# Side-chain replacements in a nanobody against RidA

An aspartate on a helix of the target faces a serine, a tyrosine and an asparagine of the binder, in a site where charged side chains mingle with small nonpolar ones. The target is the enamine deaminase RidA, a member of the YjgF/YER057c/UK114 family from the Terrabacteria group, and the binder is a nanobody of 120 residues. All structures and outcomes here are computed from a structural model, so they are plausible predictions that no experiment has checked.

Target sequence: MSHLERVDPPELARASGFSHAVVAQPGRTVFLAGQTAMDAEGRIVGGDVVAQFEQALGNLLTALRTAGGEPAHLASLTVYAVDLADYRARARDVGAVWRRLVGSDYPAMAGIGVARLWDDEALVEVQGTAVLPD

Starting nanobody: QVQLVESGGALVQPGGSLRLSCAASGRTDGINSMRWYRQAPGKEREWVAYISSSGNAKLYEDSVKGRFTISRDDARNTVYLQMNSLKPEDTAVYYCAAAALLDGEGIEYWGQGTQVTVSS

Folding the sequences together gives this model.
């Protein structure tokens, strides 16, 4: 039985690569800090937005796993990109990373262009919330 | 349809400098990020440098930081790699790559490469 219910209203444009809403059964809410492509030594790794997205999402999923969750528990995710046009140009490759790391379950999501991220070398940051079953 | 042509590769002595160019032609209004890679004999291709579509984000592989500088001239649809303090380890074929969003579809384009050789 799925702990999360996806809601895709017919009145809205067809969702591709996200859910319009996610309803969680009661459980433990996990607030996940934003992650960039930072390695264990504090360096931003990856030479393009796809490589950085993979590392950043991997970091976020590591935090989720440590909190007792798994990728399917992601209810909400926001992607911040310093070059949203570049991110969109790489959407097929970004989608392939998602399918490898998370699978076919999509949280409620936003993709947002920002002027800067905290680290000058960061191209992308991901931040999310998960709900774990009790 | 975007075509990328690298130029500027040469034989230089250690400590020397070169500037590589990557000229884009065709439907260049859809080009977003540009990247440099290199491939030394017997090694896998490795990323060297990245520049965002705005030019505001520039990234470098650790071994070239402080020595290489990426820049772009959008009026000429050209990306440059200024390589200073060259070492024998920099010997490789250098490739440029572009990410483009054309007709709503993300596509990567690659150049044919330019040879850089650093030796006495």
């Amino acid at each position: 039985m799925s702990h999360l219910e996806r809601v895709d209203p017919p009145e809205l444009a067809r969702a591709s690569g996200f859910s319009h809403a996610v309803v969680a059964q009661p459980g433990r809410t996990v607030f996940l800090a934003g992650q960039t492509a930072m390695d264990a030594e504090g360096r931003i790794v990856g030479g393009d937005v796809v490589a950085q997205f993979e590392q950043a999402l991997g970091n976020l999923l590591t935090a989720l796993r440590t909190a007792g969750g798994e990728p399917a528990h992601l209810a909400s995710l926001t992607v911040y990109a310093v070059d949203l046009a570049d991110y969109r140009a790489r959407a097929r490759d970004v989608g392939a990373v998602w399918r490898r790391l998370v699978g076919s379950d999509y949280p409620a999501m936003a993709g947002i262009g920002v002027a800067r991220l905290w680290d000058d070398e960061a191209l992308v940051e991901v931040q999310g919330t998960a709900v774990l079953p009790d | 349809q975007v075509q990328l042509v690298e130029s500027g590769g040469a034989l230089v002595q250690p400590g020397g400098s070169l500037r590589l160019s990557c000229a884009a032609s065709g439907r260049t209004d859809g080009i977003n990020s540009m990247r440099w890679y290199r491939q030394a004999p017997g090694k896998e291709r490795e990323w060297v440098a990245y520049i965002s579509s705005s030019g505001n984000a520039k990234l470098y592989e650790d071994s070239v930081k402080g020595r290489f500088t990426i820049s772009r001239d959008d009026a000429r649809n050209t990306v440059y790699l200024q390589m200073n303090s060259l070492k024998p380890e920099d010997t490789a074929v250098y490739y440029c790559a572009a990410a483009a969003l054309l007709d709503g579809e993300g596509i990567e384009y690659w150049g044919q490469g330019t040879q850089v050789t650093v030796s006495s």

Residues are numbered sequentially along each chain, without an antibody numbering scheme. The aspartate is target D86, which forms hydrogen bonds with binder S33 and Y50 and lies against binder N32. Of the nanobody's three binding loops, CDR1 and CDR2 share this aspartate, while CDR3 meets target R88, A89, R90 and R92. Each mutant is made from the current lead and compared with it, beginning with the starting nanobody.

## R35Y

The replacement R35Y, in CDR1, is predicted to be severely damaging. Binder R35 rests against target D48 and forms a salt bridge with it, although it also lies near the like charge of target R90. The mutant has no reliable placement on the target, so its contacts are unknown, but a neutral tyrosine cannot supply that salt bridge.

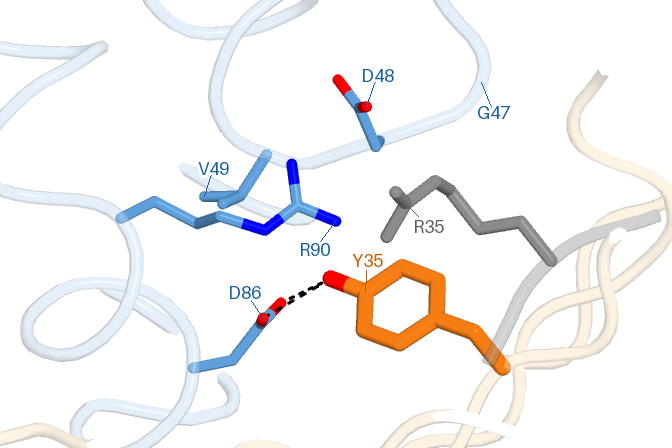
R35Y near target G47, D48, D86 and R90, with the old side chain in gray, the new one in orange and the target's residues in blue. Dashes in these pictures mark polar contacts in a single prediction; some don't hold up in repeat predictions, and the text doesn't count them.

## L59I

In CDR2, L59I is predicted to be damaging. Binder L59 lies against target E121 and L123, and with isoleucine the model cannot settle on a bound arrangement. Isoleucine has the same size as leucine but branches closer to the backbone, which suggests that shape matters here.

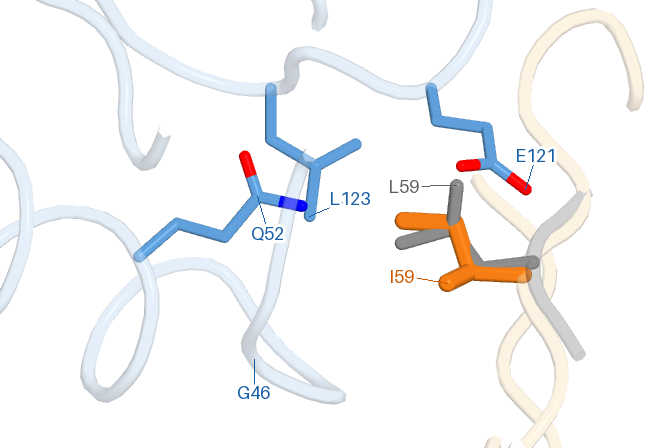
L59I with target G46, Q52, E121 and L123.

## R35L

R35L puts a leucine into CDR1, and the prediction is that it is damaging. No trustworthy complex emerges to show what takes the place of the salt bridge to target D48. Leucine costs less than tyrosine, but both remove the positive charge, so the attraction to D48 probably outweighs any repulsion from target R90.

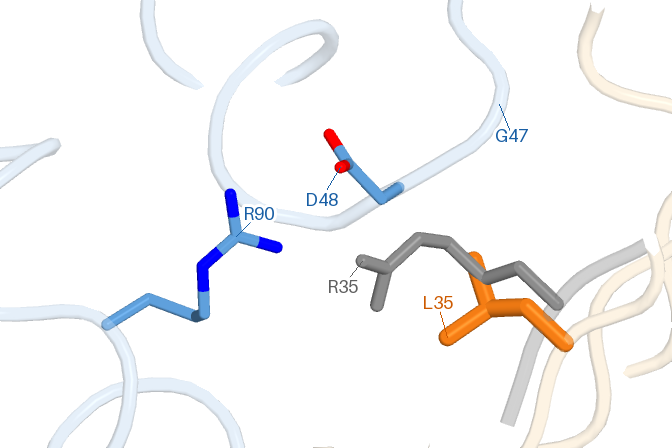
R35L beside target G47, D48 and R90.

## S33Y

The model predicts S33Y, in CDR1, to be highly damaging. The hydroxyl of binder S33 makes a hydrogen bond to target D86, whereas the mutant's contacts are uncertain. Tyrosine also has a hydroxyl, but carries it at the far end of a ring, probably too far out to serve the same partner.

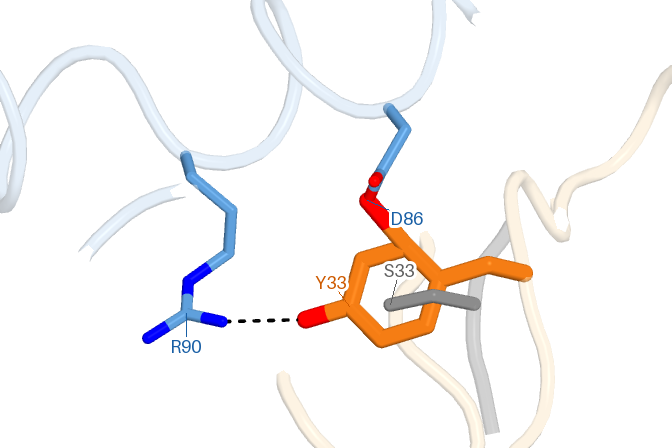
S33Y with target D86 and R90.

## A99L

A99L enlarges a CDR3 side chain and is predicted to be strongly damaging. The methyl group of binder A99 sits against target R90. The leucine mutant cannot be placed with confidence, and one plausible reading is that alanine already fills the available space.

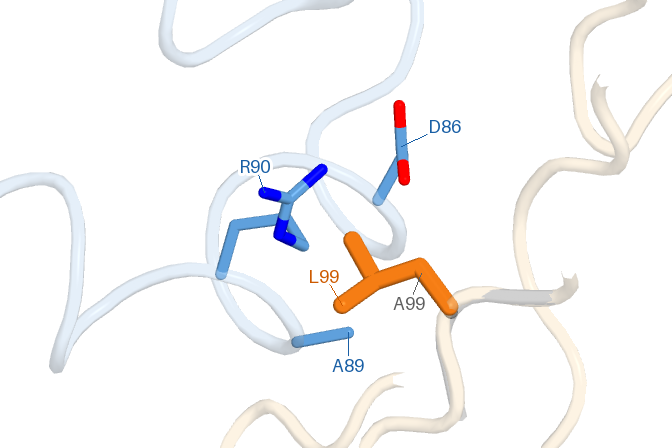
A99L laid onto the earlier design's pose, with target D86, A89 and R90.

## G106A

Further along CDR3, G106A is predicted to be damaging. Binder G106 only grazes target A89, and the mutant gives no dependable structure of the complex, so contacts do not explain the result. Glycine can adopt backbone angles that other residues resist, and the loop may need that freedom.

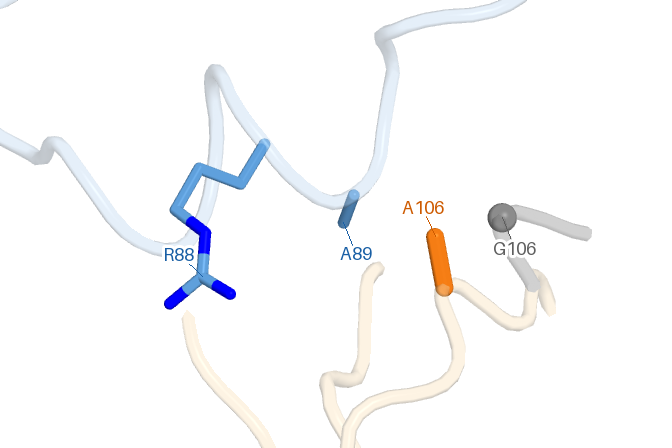
G106A near target R88 and A89.

## A100G

Removing a methyl group from CDR3 with A100G is predicted to be severely damaging. Binder A100 has only marginal contact with target A89, and the mutant's position on the target is unresolved. So slight a contact hardly accounts for the loss; the extra flexibility of glycine may unsettle the loop between binder A99 and L101, which both rest on the target.

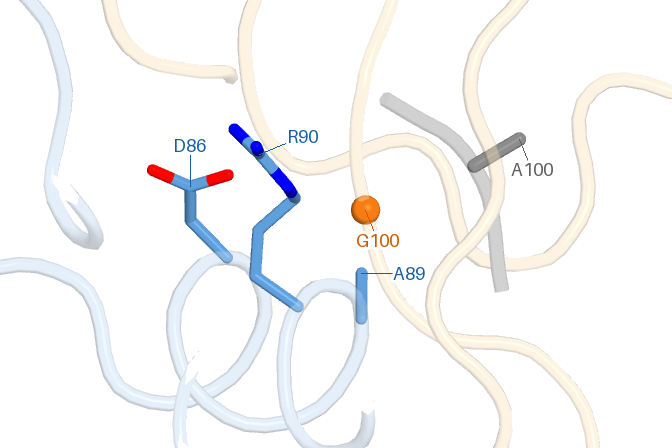
A100G superimposed on the earlier design's pose, with target D86, A89 and R90.

## A57I

A57I, in CDR2, is predicted to be highly advantageous. Where binder A57 scarcely reaches target L123, isoleucine fits against both V82 and L123 of the target. Elsewhere, binder S33 gains a backbone hydrogen bond to target D86.

The larger side chain probably helps by shielding a nonpolar patch from water, and the change at S33 suggests that it also adjusts how the nanobody sits. This mutant becomes the current lead.

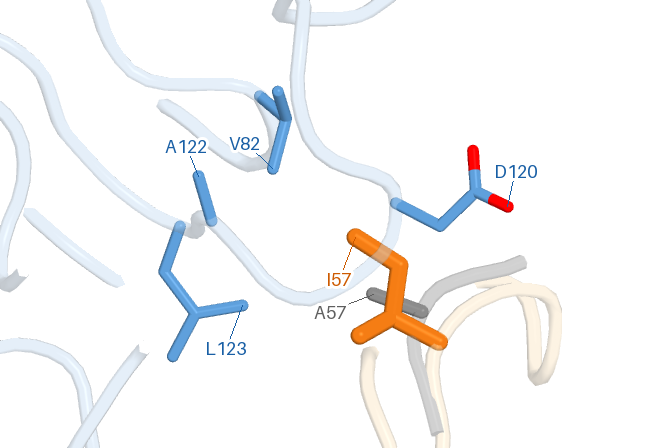
A57I with target V82, D120, A122 and L123.

## L59R

The CDR2 replacement L59R is predicted to be very damaging. Binder L59 contacts target E121 and L123, and although arginine could in principle pair with the glutamate, no convincing bound arrangement appears. Target E121 already has a salt bridge with binder K65, so another positive charge may offer little in return for the leucine's nonpolar fit.

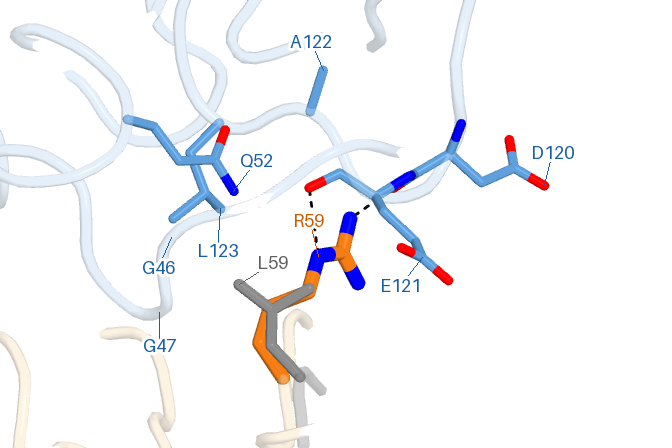
L59R among target G46, Q52, D120, E121 and L123.

## Y50W

For Y50W, also in CDR2, the predicted effect is severely damaging. Binder Y50 lies across target G47, D48 and L123 while making a hydrogen bond to target D86. The tryptophan's contacts cannot be assigned, but it lacks the hydroxyl and has a broader ring system, so it could upset both roles.

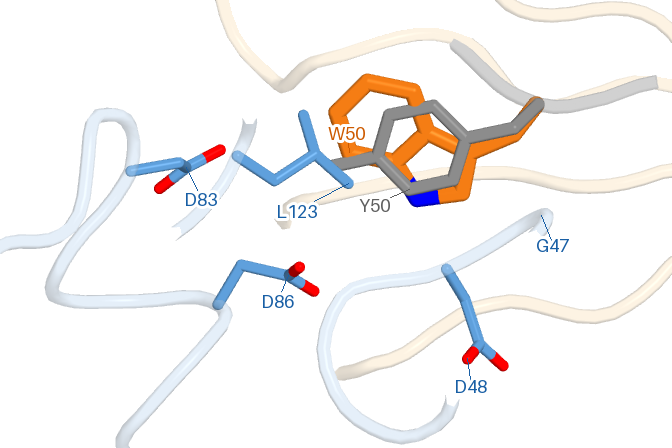
Y50W with target G47, D48, D83, D86 and L123.

## G106L

G106L brings a leucine into CDR3 and is predicted to be strongly damaging. In the current lead, binder G106 just brushes target R88 and A89; the mutant has no reliable placement. Leucine does more harm than alanine did in the starting nanobody, consistent with a position that has little room or needs a glycine backbone.

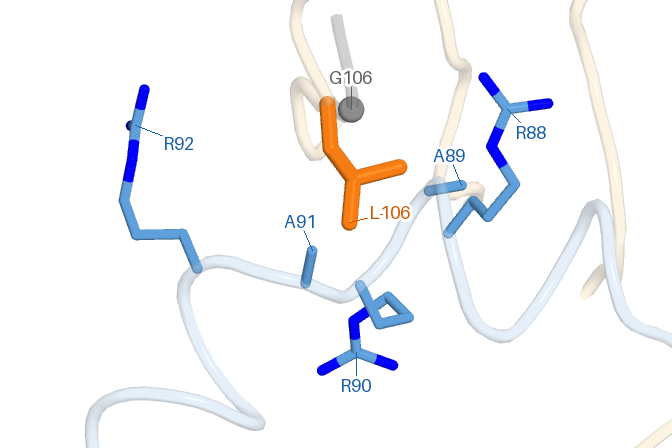
G106L laid onto the earlier design's pose, alongside target R88 through R92.

## S53R

S53R, in CDR2, is predicted to be damaging. Binder S53 holds target D83 through backbone and side-chain hydrogen bonds, while arginine loses these and keeps only a glancing contact. An opposite charge nearby does not guarantee a salt bridge, and this side chain may simply be too long for the gap.

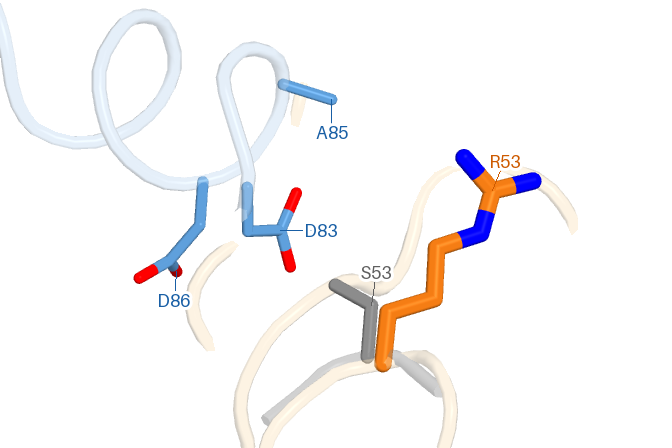
S53R near target D83, A85 and D86.

## S53K

With S53K at the same position, the prediction is again a damaging effect. Lysine also gives up the serine's hydrogen bonds and hardly meets target D83. Together, these mutants suggest that D83 is better served by a short, well-placed hydroxyl than by a charge on a flexible arm.

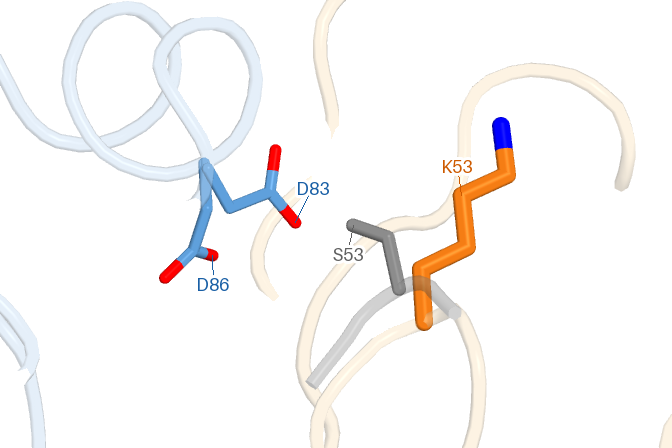
S53K with target D83 and D86.

## S52N

The neighbouring CDR2 replacement S52N is predicted to be advantageous. Serine and asparagine both make only faint contact with target D83, so the contacts leave the gain unexplained. The amide might support the shape of the loop, though that is conjecture. The current lead now carries A57I and S52N.

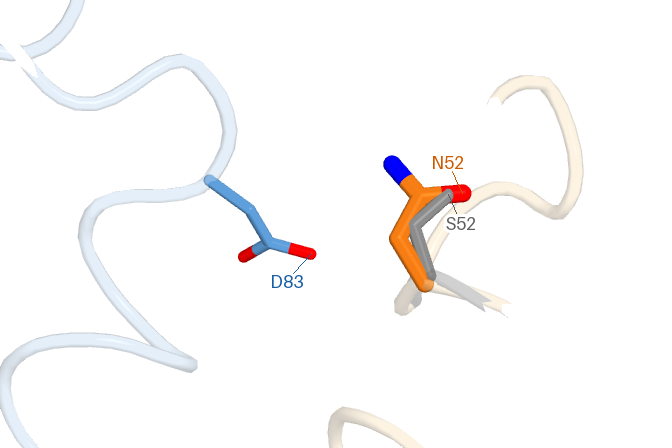
S52N beside target D83.

## L59V

Shortening a CDR2 side chain with L59V is predicted to be highly damaging. Valine still rests on target E121 but loses the leucine's contact with target L123. Since isoleucine and arginine also fall short, the position seems to depend on leucine's particular combination of reach, branching and nonpolar character.

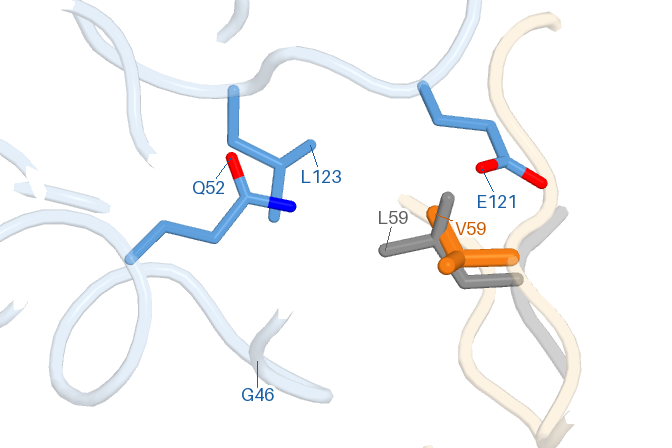
L59V with target G46, Q52, E121 and L123.

## N32T

In CDR1, N32T is predicted to be advantageous. Threonine keeps the asparagine's contacts with target A85 and D86 and adds a hydrogen bond to D86. A hydroxyl is a good donor for a carboxylate, and this bond is the likely source of the gain. N32T joins A57I and S52N in the current lead.

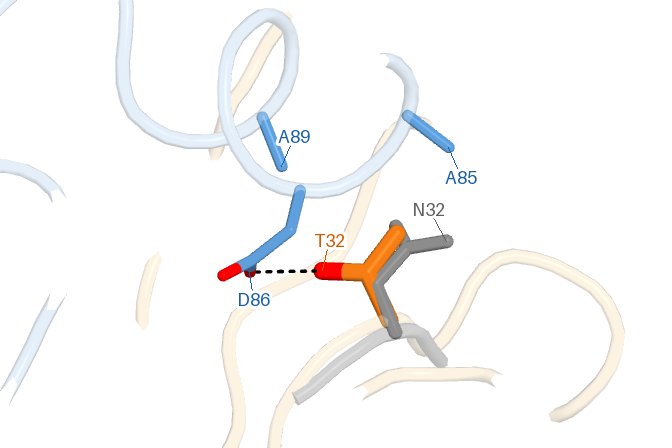
N32T near target A85, D86 and A89.

## T32I

The model predicts T32I, at that same position, to be severely damaging. Isoleucine lies against target A85 and D86 and extends to target A89, but it cannot make the threonine's hydrogen bond. Binder S33 also loses its backbone hydrogen bond to D86, and binder Y50 loses contact with target G47. The added bulk appears to shift the interface, at a cost that more nonpolar contact does not repay.

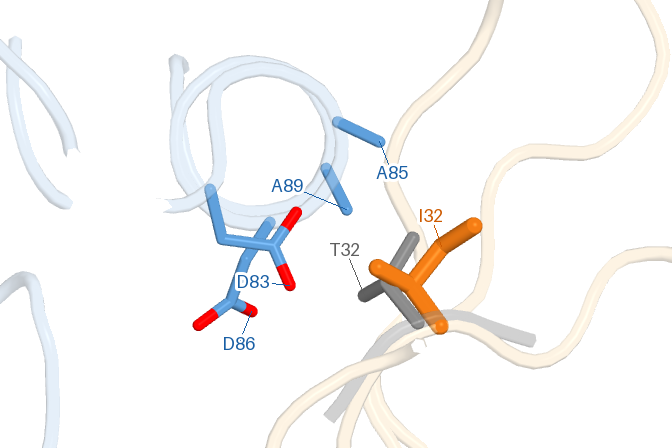
T32I with target D83, A85, D86 and A89.

## S33R

S33R places an arginine in CDR1 and is predicted to be very damaging. In the current lead, binder S33 engages target D86 through backbone and side-chain hydrogen bonds, and the mutant yields no credible complex. As with tyrosine, the likely difficulty is size, even though the charge complements the aspartate.

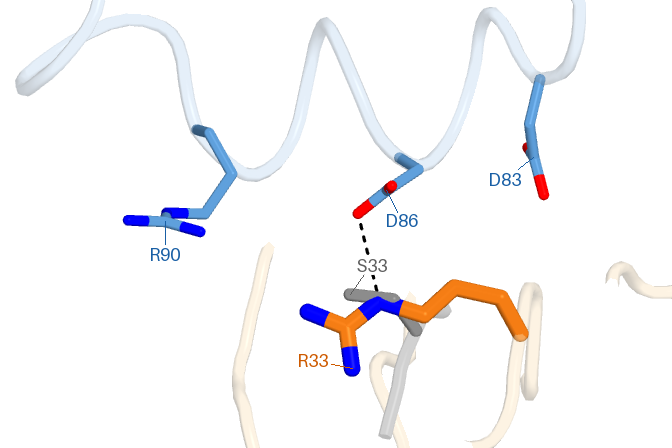
S33R near target D83, D86 and R90.

## The design with N32T, S52N and A57I

The best design of the series has this sequence: QVQLVESGGALVQPGGSLRLSCAASGRTDGITSMRWYRQAPGKEREWVAYINSSGNIKLYEDSVKGRFTISRDDARNTVYLQMNSLKPEDTAVYYCAAAALLDGEGIEYWGQGTQVTVSS

Together, N32T, S52N and A57I are predicted to be highly advantageous relative to the starting nanobody, and the interface is modelled with confidence. In this complex, binder N52 rests against target D83, while the starting salt bridge between binder D62 and target R43 is no longer seen.

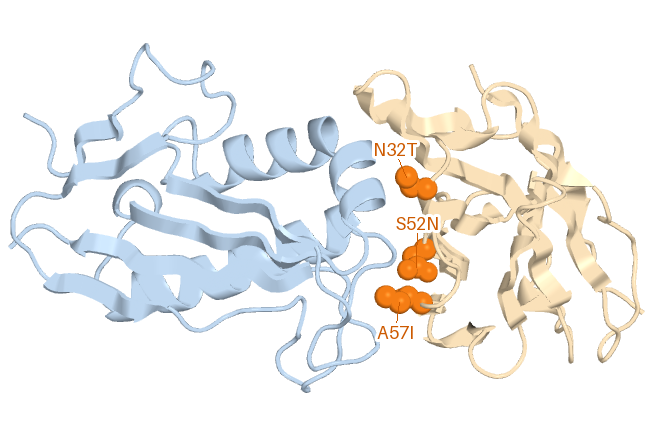
The whole final complex, with the target in pale blue, the binder in pale orange and the side chains that differ from the start as orange spheres.

## What this target wants from a binder

Around target D83 and D86, the predictions favor compact polar side chains: threonine at binder position 32, serine at 33 and 53, and asparagine at 52. Binder Y50 adds its own hydroxyl and links this region to target G47, D48 and L123. On the nonpolar patch formed by target V82 and L123, they favor aliphatic side chains of matching shape, with isoleucine at binder position 57 giving the largest predicted gain and leucine preferred at 59.

Charge appears useful where the geometry allows a salt bridge, as between binder R35 and target D48. Binder K65, E105 and E108 pair with target E121, R92 and R90, respectively, while binder W47 meets target G47 and binder L101 covers target R88 and A89. No mutant tests these five binder positions, so their importance is inferred from contacts alone. In CDR3, the predictions favor keeping the small residues A99, A100 and G106.

The replacements to avoid, according to the model, are long basic side chains at binder positions 33 and 53, larger residues at 33, 50, 99 and 106, and glycine at 100. The predictions also argue against trading the hydroxyl at 32 for nonpolar bulk, removing the charge at 35, or altering the shape or charge of the leucine at 59.